# Fitting a nanobody to a DUF2283 protein

A lone glutamine stood on a helical stretch of the target site, amid a surface rich in glutamates and dotted with hydrophobic side chains. The target was a DUF2283 domain-containing protein from Cyanobacteriota, and the binder was a nanobody (VHH).

Target sequence: MKINYNSIEKTAYIELFSSEIIESEEVTSGIVYDFDAQEKIVGIELYHIEKLSIEELKSLYQVLETREEKQQLSDFLTSLIAVQAA

Starting nanobody: QVQLVESGGGLVQAGGSLRLSCAASRRAPGVYVMAWFRQAPGKEREFVAKILWLDDSTTYGDSVKGRFTISRDKGKNTVYLQMDSLKPEDTAVYYCAADYVYSGELTEEAYRYWGQGTQVTVSS

All structures and outcomes here came from computed predictions, and no affinity was measured. A script made each mutant from the working design, meaning the best design up to that point. Residues were numbered sequentially along each chain, without an antibody numbering scheme.

## CDR2 and the helical face

The first mutant carried L54P in CDR2. The starting nanobody had no reliable placement on the target, so its leucine had no known partners. Relative to that start, the predicted affinity was raised, and the mutant became the working design. P54 only grazed the target's Q62, too little to explain the gain. Proline restricts the backbone and may have steadied the loop in this particular sequence.

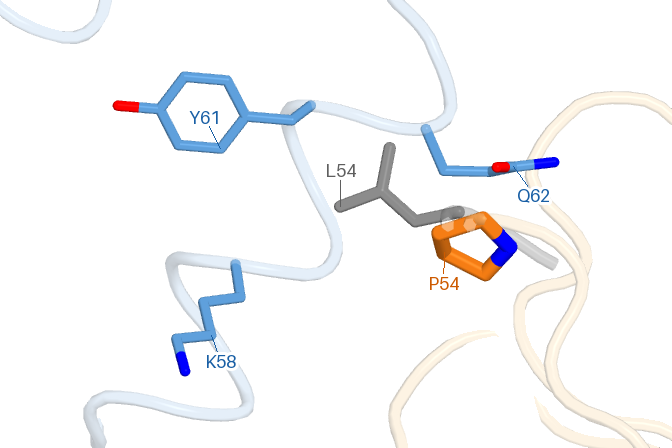
L54P is shown with the old side chain in gray, the new one in orange, and target residues K58, Y61 and Q62 in blue. In every panel, a dashed line is a polar contact in that particular model; only those that persist from model to model count as bonds in the text.

## CDR1 and the acidic patch

Next came R26S+Y102F. In CDR1, R26 had formed a salt bridge with the target's E39, while Y102 in CDR3 had brushed the target's E55. The prediction was greatly reduced binding, and the pair was discarded. No dependable pose remained. Losing the charge pair was a plausible cause, although the missing tyrosine hydroxyl could also have mattered.

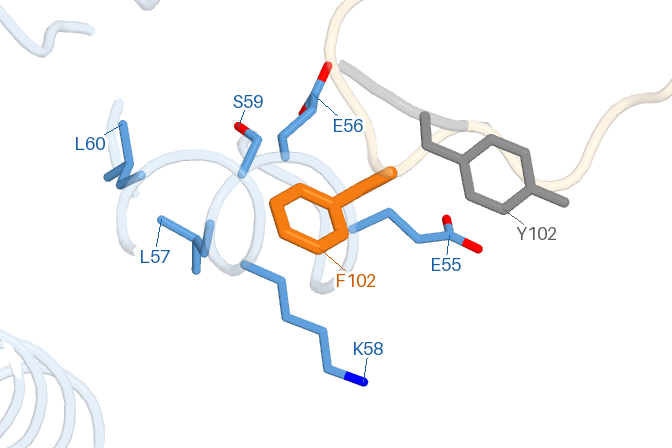
Y102F is overlaid on the earlier pose, beside target residues E55 through L60.

In R27V+G30P, both changes fell in CDR1. R27 had rested against the target's E23 and F35, forming a salt bridge with the former, and G30 had lightly touched target residues Y33, I41, Q62 and V63. This mutant was expected to bind far less readily and was dropped. Its placement became uncertain, perhaps because valine lacked arginine's reach and charge, or because proline forbade a backbone shape open to glycine.

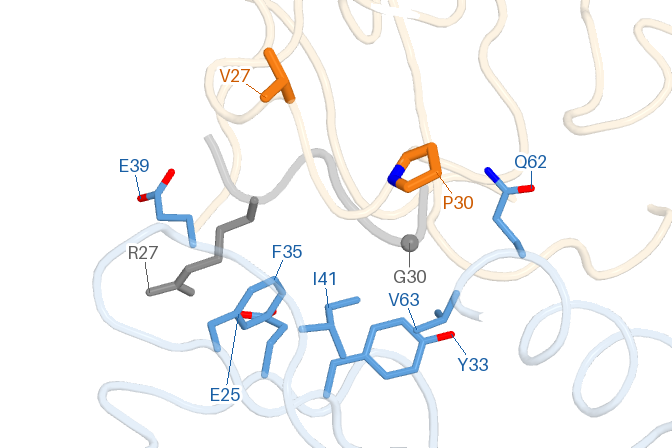
R27V+G30P is overlaid on the earlier pose, near target residues Y33, F35, I41 and Q62.

R27K+P29Q replaced the same arginine, along with a CDR1 proline that had leaned on the target's I41. Compared with the working design, the modelled affinity rose, and both changes were carried forward.

K27 preserved the packing against target E23 and F35 and formed salt bridges with both E23 and E25. Q29 still lay against target I41 and also hydrogen-bonded to its backbone. Elsewhere, the binder's G30 backbone gained a hydrogen bond to target Q62, its Y113 met target E25, and its W53 left Q62. The added polar bonds probably helped, but neither change could take the credit alone.

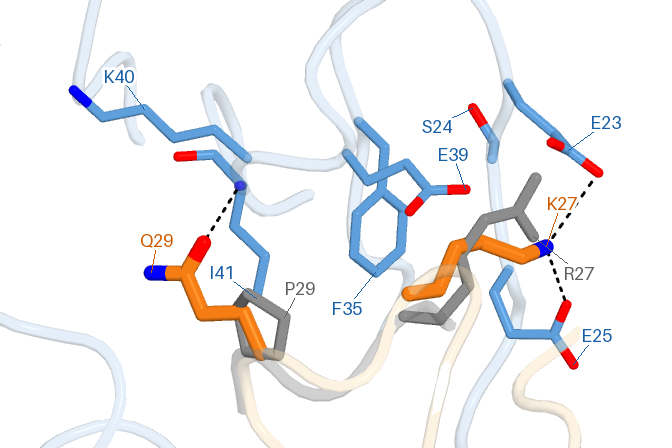
R27K+P29Q is shown with target residues E23, E25, F35 and I41.

## The loops around Q62 and E55

V31I+W53L altered a CDR1 valine whose backbone had hydrogen-bonded to the target's Q62, and a CDR2 tryptophan that by then had no stable partner. The prediction was enhanced binding, so this became the working design. Neither new residue touched the target consistently, and the bond from binder G30 to Q62 disappeared. The contacts did not explain the improvement.

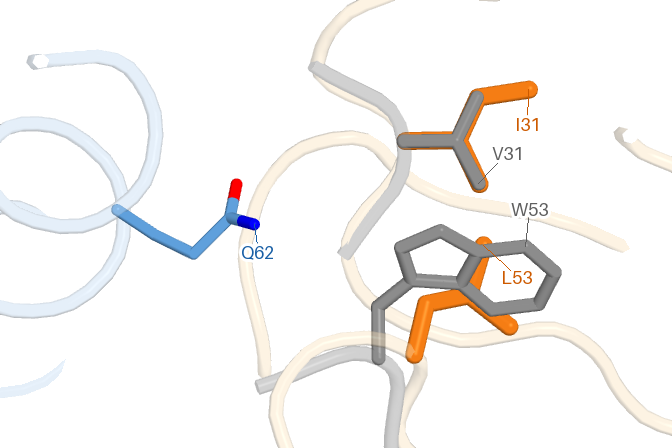
V31I+W53L is shown with target residue Q62.

P54L+Y102W restored the original leucine in CDR2 and enlarged an aromatic ring in CDR3. P54 had been resting on the target's Q62, and Y102 had skimmed the target's E55 and S59. The nanobody was now predicted to bind more readily, and both changes were kept.

L54 lay against target K58 and Y61 and hydrogen-bonded through its backbone to Q62, while W102 packed against target E55. The binder's K27 gained packing and a backbone hydrogen bond with target E39, and its Y32 gained a hydrogen bond to E55. In exchange, binder residues R26, Y32 and V101 lost contacts with target E23, Q62 and E56, respectively. The larger side chains may have covered the helical face more fully. Leucine's return also suggested that a residue's value depended on its neighbors.

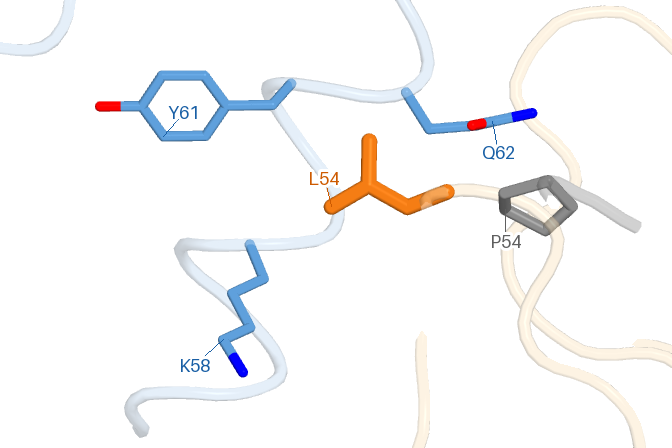
P54L is shown with target residues K58, Y61 and Q62.

The single change Y32K removed the CDR1 tyrosine that had hydrogen-bonded to the target's E55 and lain across its K58 and S59. The computed affinity fell steeply, and the tyrosine stayed. No convincing complex emerged. Although lysine could in principle pair with E55, it lacked the ring's flat packing surface and may have been repelled by K58.

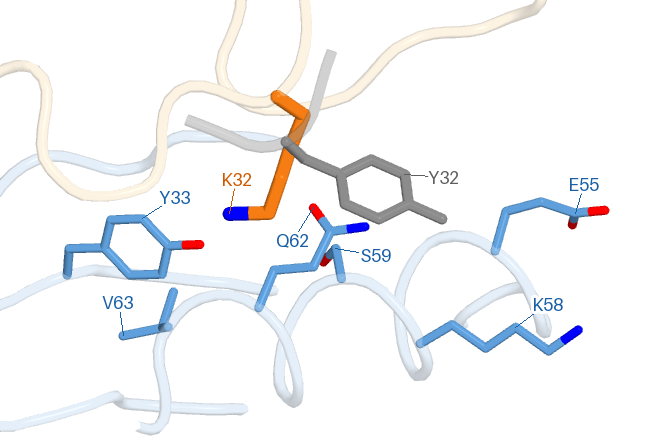
Y32K is shown with target residues E55, K58, S59 and Q62.

## CDR3 and the strands

In Q29L+Y100M, the CDR1 glutamine had gripped the target's I41 through packing and a hydrogen bond, and the CDR3 tyrosine had covered the target's V27 and Y33. The calculation indicated much weaker binding, and neither change was retained. The mutant had no settled pose. Leucine could not supply a side-chain hydrogen bond, and flexible methionine may have been a poor substitute for a ring.

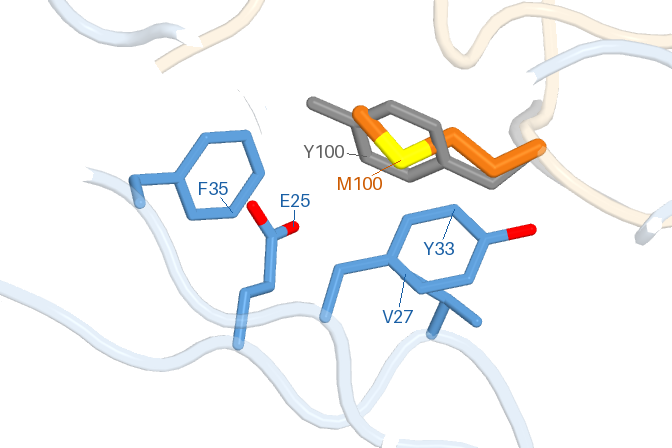
Y100M is shown with target residues E25, V27, Y33 and F35.

R26Q+R112F exchanged two arginines. R26 had paired with the target's E39, while R112 in CDR3 had hydrogen-bonded to the target backbone at E26 and V27 and packed against V27. The mutant was predicted to bind much less readily and was set aside. It could not be placed reliably. Removing positive charge probably hurt against so acidic a surface, and phenylalanine had no side-chain donor to offer the strand.

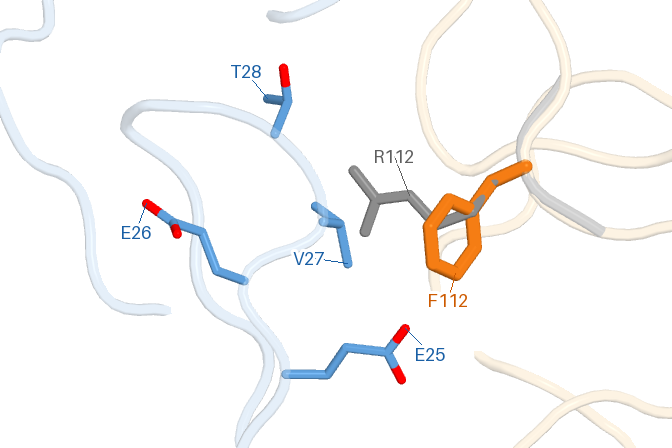
R112F is overlaid on the earlier pose, beside target residues E25 through T28.

Y32S+V101D shortened the tyrosine facing target E55, K58 and S59, and replaced a CDR3 valine that had sat against target T28. Relative to the working design, the expected affinity was sharply lowered, and the pair was rejected. No clear binding arrangement survived. Serine was probably too small to replace the ring, and aspartate may have been repelled by nearby target glutamates.

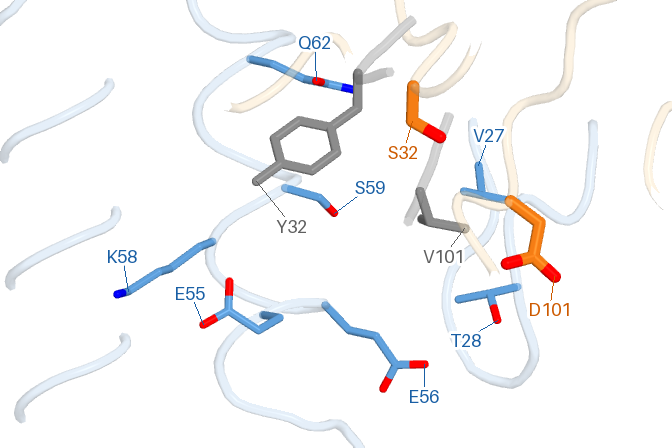
Y32S+V101D is shown with target residues T28, E55, E56, K58 and S59.

## Between the strands and the helical face

Before G30T+L54Y, the binder's G30 had just reached target I41, Q62 and V63, while its L54 had engaged target K58, Y61 and Q62. The prediction was a large loss of binding, leaving the working design unchanged.

T30 packed against target Y33, F35 and I41, and Y54 still covered target K58 and Y61. The binder's Y32 and Y100 even gained contacts with target Q62 and E25, respectively. However, hydrogen bonds vanished between binder K27 and target E39, between binder Q29 and target I41, and from binder positions 31 and 54 to Q62. Added bulk may have shifted the loops, trading well-aligned backbone bonds for less useful packing.

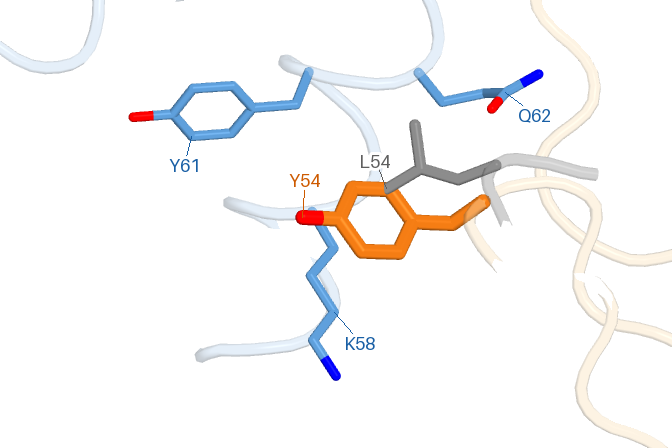
L54Y is shown with target residues K58, Y61 and Q62.

G30S+Y100R gave that lightly touching glycine a small polar side chain and put a charge in place of the ring on target V27 and Y33. The nanobody was expected to bind far less readily, and the changes were abandoned. Its pose was unresolved. Arginine may have suited the hydrophobic patch poorly, or CDR1 may have needed glycine's flexibility.

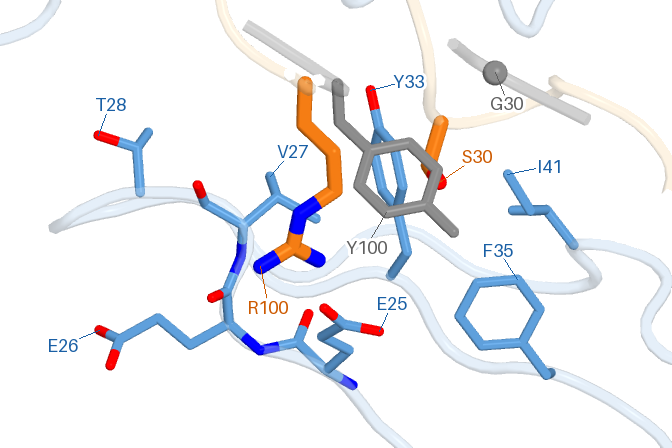
G30S+Y100R is overlaid on the earlier pose, near target residues V27, Y33, F35 and I41.

K27W+L54N replaced the lysine that had bridged target E23 and E25 and touched F35 and E39, together with the leucine on target K58, Y61 and Q62. The predicted affinity was lowered, and the working design stood. W27 spread over target I22, E23, F35 and E39 and kept the backbone bond to E39, but made no salt bridges. N54 touched only target Q62. Broader packing, including new contacts from binder Y32 and Y100, may have partly offset the lost charge and leucine contacts.

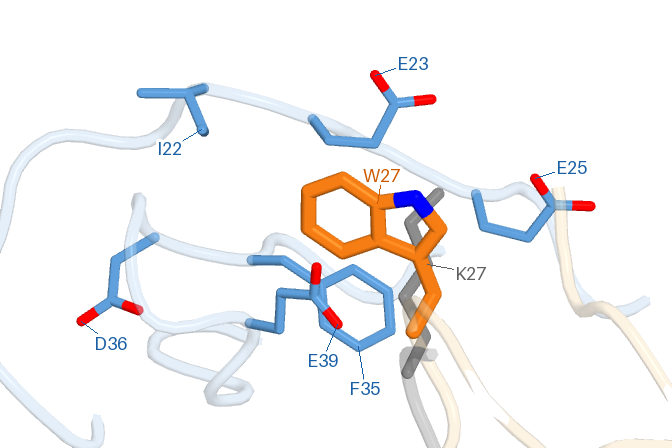
K27W is shown with target residues I22, E23, E25, F35 and E39.

## The aromatic contacts

In I31Y+Y100Q, the old isoleucine had bonded through its backbone to the target's Q62, and the tyrosine had lain on the target's V27 and Y33. The calculation pointed to greatly weakened binding, so neither change was adopted. No trustworthy pose was found. A bulky residue at position 31 could have disturbed CDR1, while glutamine offered little hydrophobic surface at position 100.

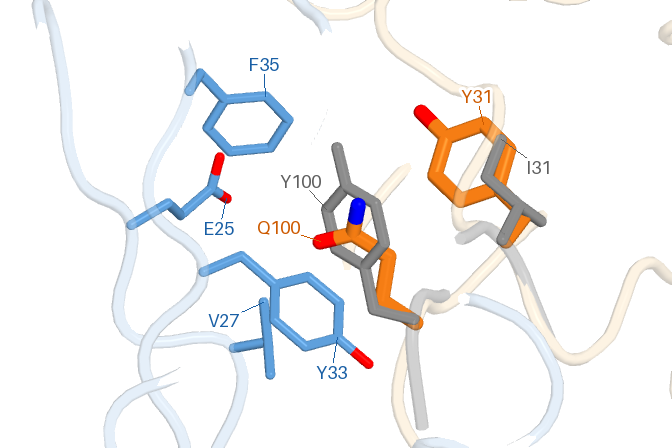
I31Y+Y100Q is overlaid on the earlier pose, with target residues E25, V27, Y33 and F35.

R26I+Y32F removed the charge that had paired with target E39 and the hydroxyl of the tyrosine that had bonded to target E55. As modelled, the mutant bound much less readily, and it was discarded. It lacked a defined position on the target. Keeping the ring at position 32 was insufficient here, though either polar loss could have been responsible.

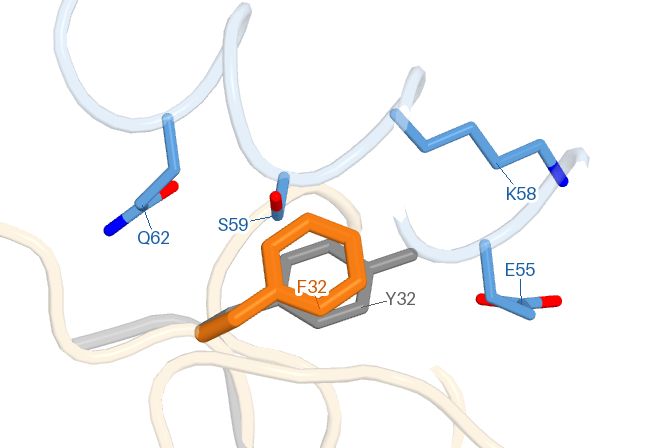
Y32F is overlaid on the earlier pose, beside target residues E55, K58, S59 and Q62.

Y100L changed only the tyrosine resting on the target's V27 and Y33. The computed affinity dropped far below that of the working design, and Y100 was retained. The leucine mutant gave no credible pose. Because this change stood alone, it suggested that hydrophobicity was not enough and that the patch favored tyrosine's shape or reach.

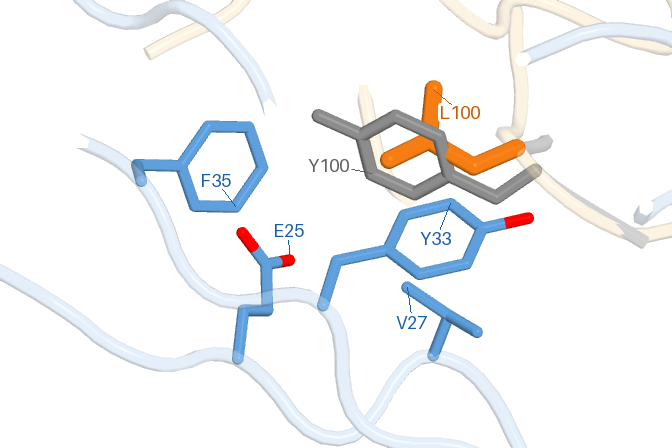
Y100L is shown with target residues E25, V27, Y33 and F35.

## The strand around E23 and E25

K27N+V101N put asparagines in place of the lysine bridging target E23 and E25 and the valine against target T28. The prediction was much poorer binding, and the pair was dropped. N101 still touched T28, whereas N27 kept only the contact with target F35. The loss of the salt bridges and of the hold on target E39 seemed the likelier cause, although the changes were not tested separately.

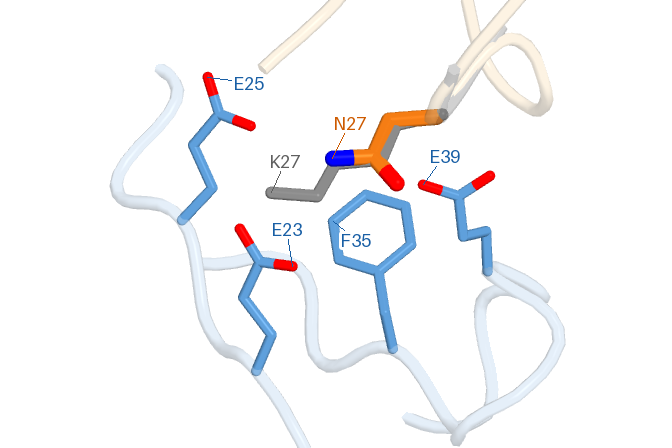
K27N is shown with target residues E23, E25, F35 and E39.

Y100W+Y113I altered two CDR3 tyrosines, the first of which had covered target V27 and Y33 while the second hydrogen-bonded to target E25. The nanobody was predicted to bind far less readily, and both tyrosines stayed. W100 preserved the packing and also reached E25, but I113 made no lasting contact, and binder K27 lost its backbone bond to target E39. The missing hydrogen bonds may have outweighed anything the larger ring offered.

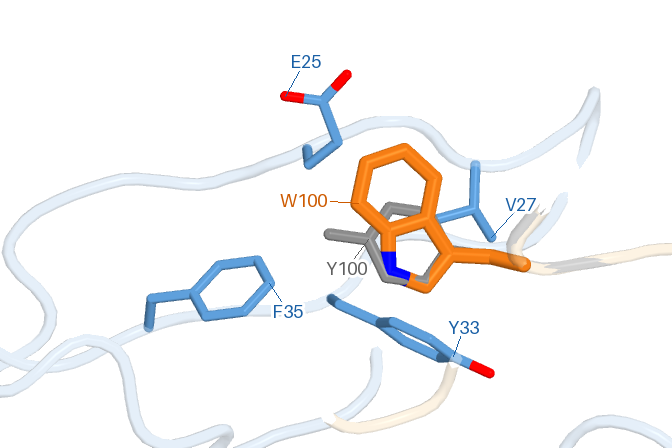
Y100W is shown with target residues E25, V27, Y33 and F35.

K27R+V101K returned arginine to the position bridging target E23 and E25 and replaced the valine on target T28 with lysine. The predicted affinity was greatly lowered, and the mutant was rejected. R27 paired with target E23 and E39, giving up E25 and the backbone bond to E39, while K101 lay against target V27 and T28 without a salt bridge. Where a positive charge sat apparently mattered more than how much charge was added.

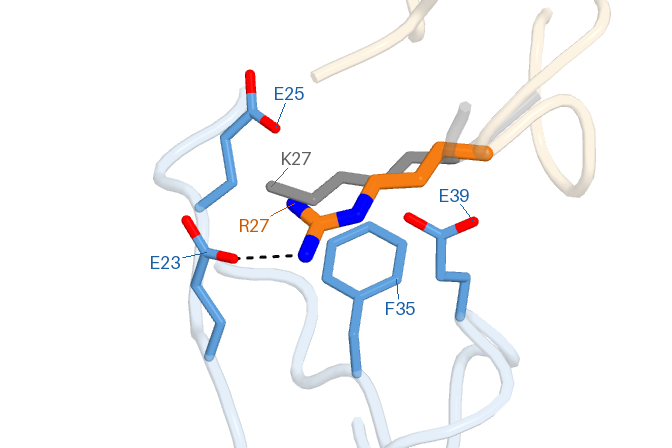
K27R is shown with target residues E23, E25, F35 and E39.

## The whole interface

The best design was the one reached with P54L+Y102W. It differed from the start by R27K+P29Q+V31I+W53L+Y102W, had a confidently modelled interface, and was predicted to bind far better.

Final nanobody: QVQLVESGGGLVQAGGSLRLSCAASRKAQGIYVMAWFRQAPGKEREFVAKILLLDDSTTYGDSVKGRFTISRDKGKNTVYLQMDSLKPEDTAVYYCAADYVWSGELTEEAYRYWGQGTQVTVSS

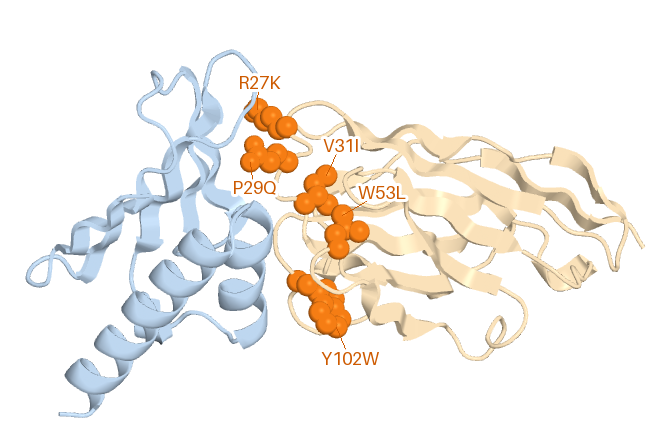
The final complex is shown with the target in pale blue, the binder in pale orange, and side chains that differ from the start as orange spheres.

Along the target's acidic strands and loop, the predictions favored precisely placed charges and hydrogen bonds. The binder's R26 paired with target E39, its K27 with E23 and E25, and its Y113 with E25. Binder Q29 and R112 held the target backbone, the former at I41 and the latter at E26 and V27. Beside them, the preferred packing residues were tyrosine at binder position 100, over target V27 and Y33, and valine at 101, against target T28.

On the helical face, the predictions favored binder Y32 and W102 against target E55, leucine at 54 against target K58 and Y61, and backbone bonds from binder positions 31 and 54 to target Q62. The evidence was most direct for Y32 and Y100, since most other positions were changed in pairs. The predictions disfavored mutants that replaced these tyrosines, enlarged G30, removed the interface's positive charges, put a charge at 101, or gained packing at the expense of hydrogen bonds.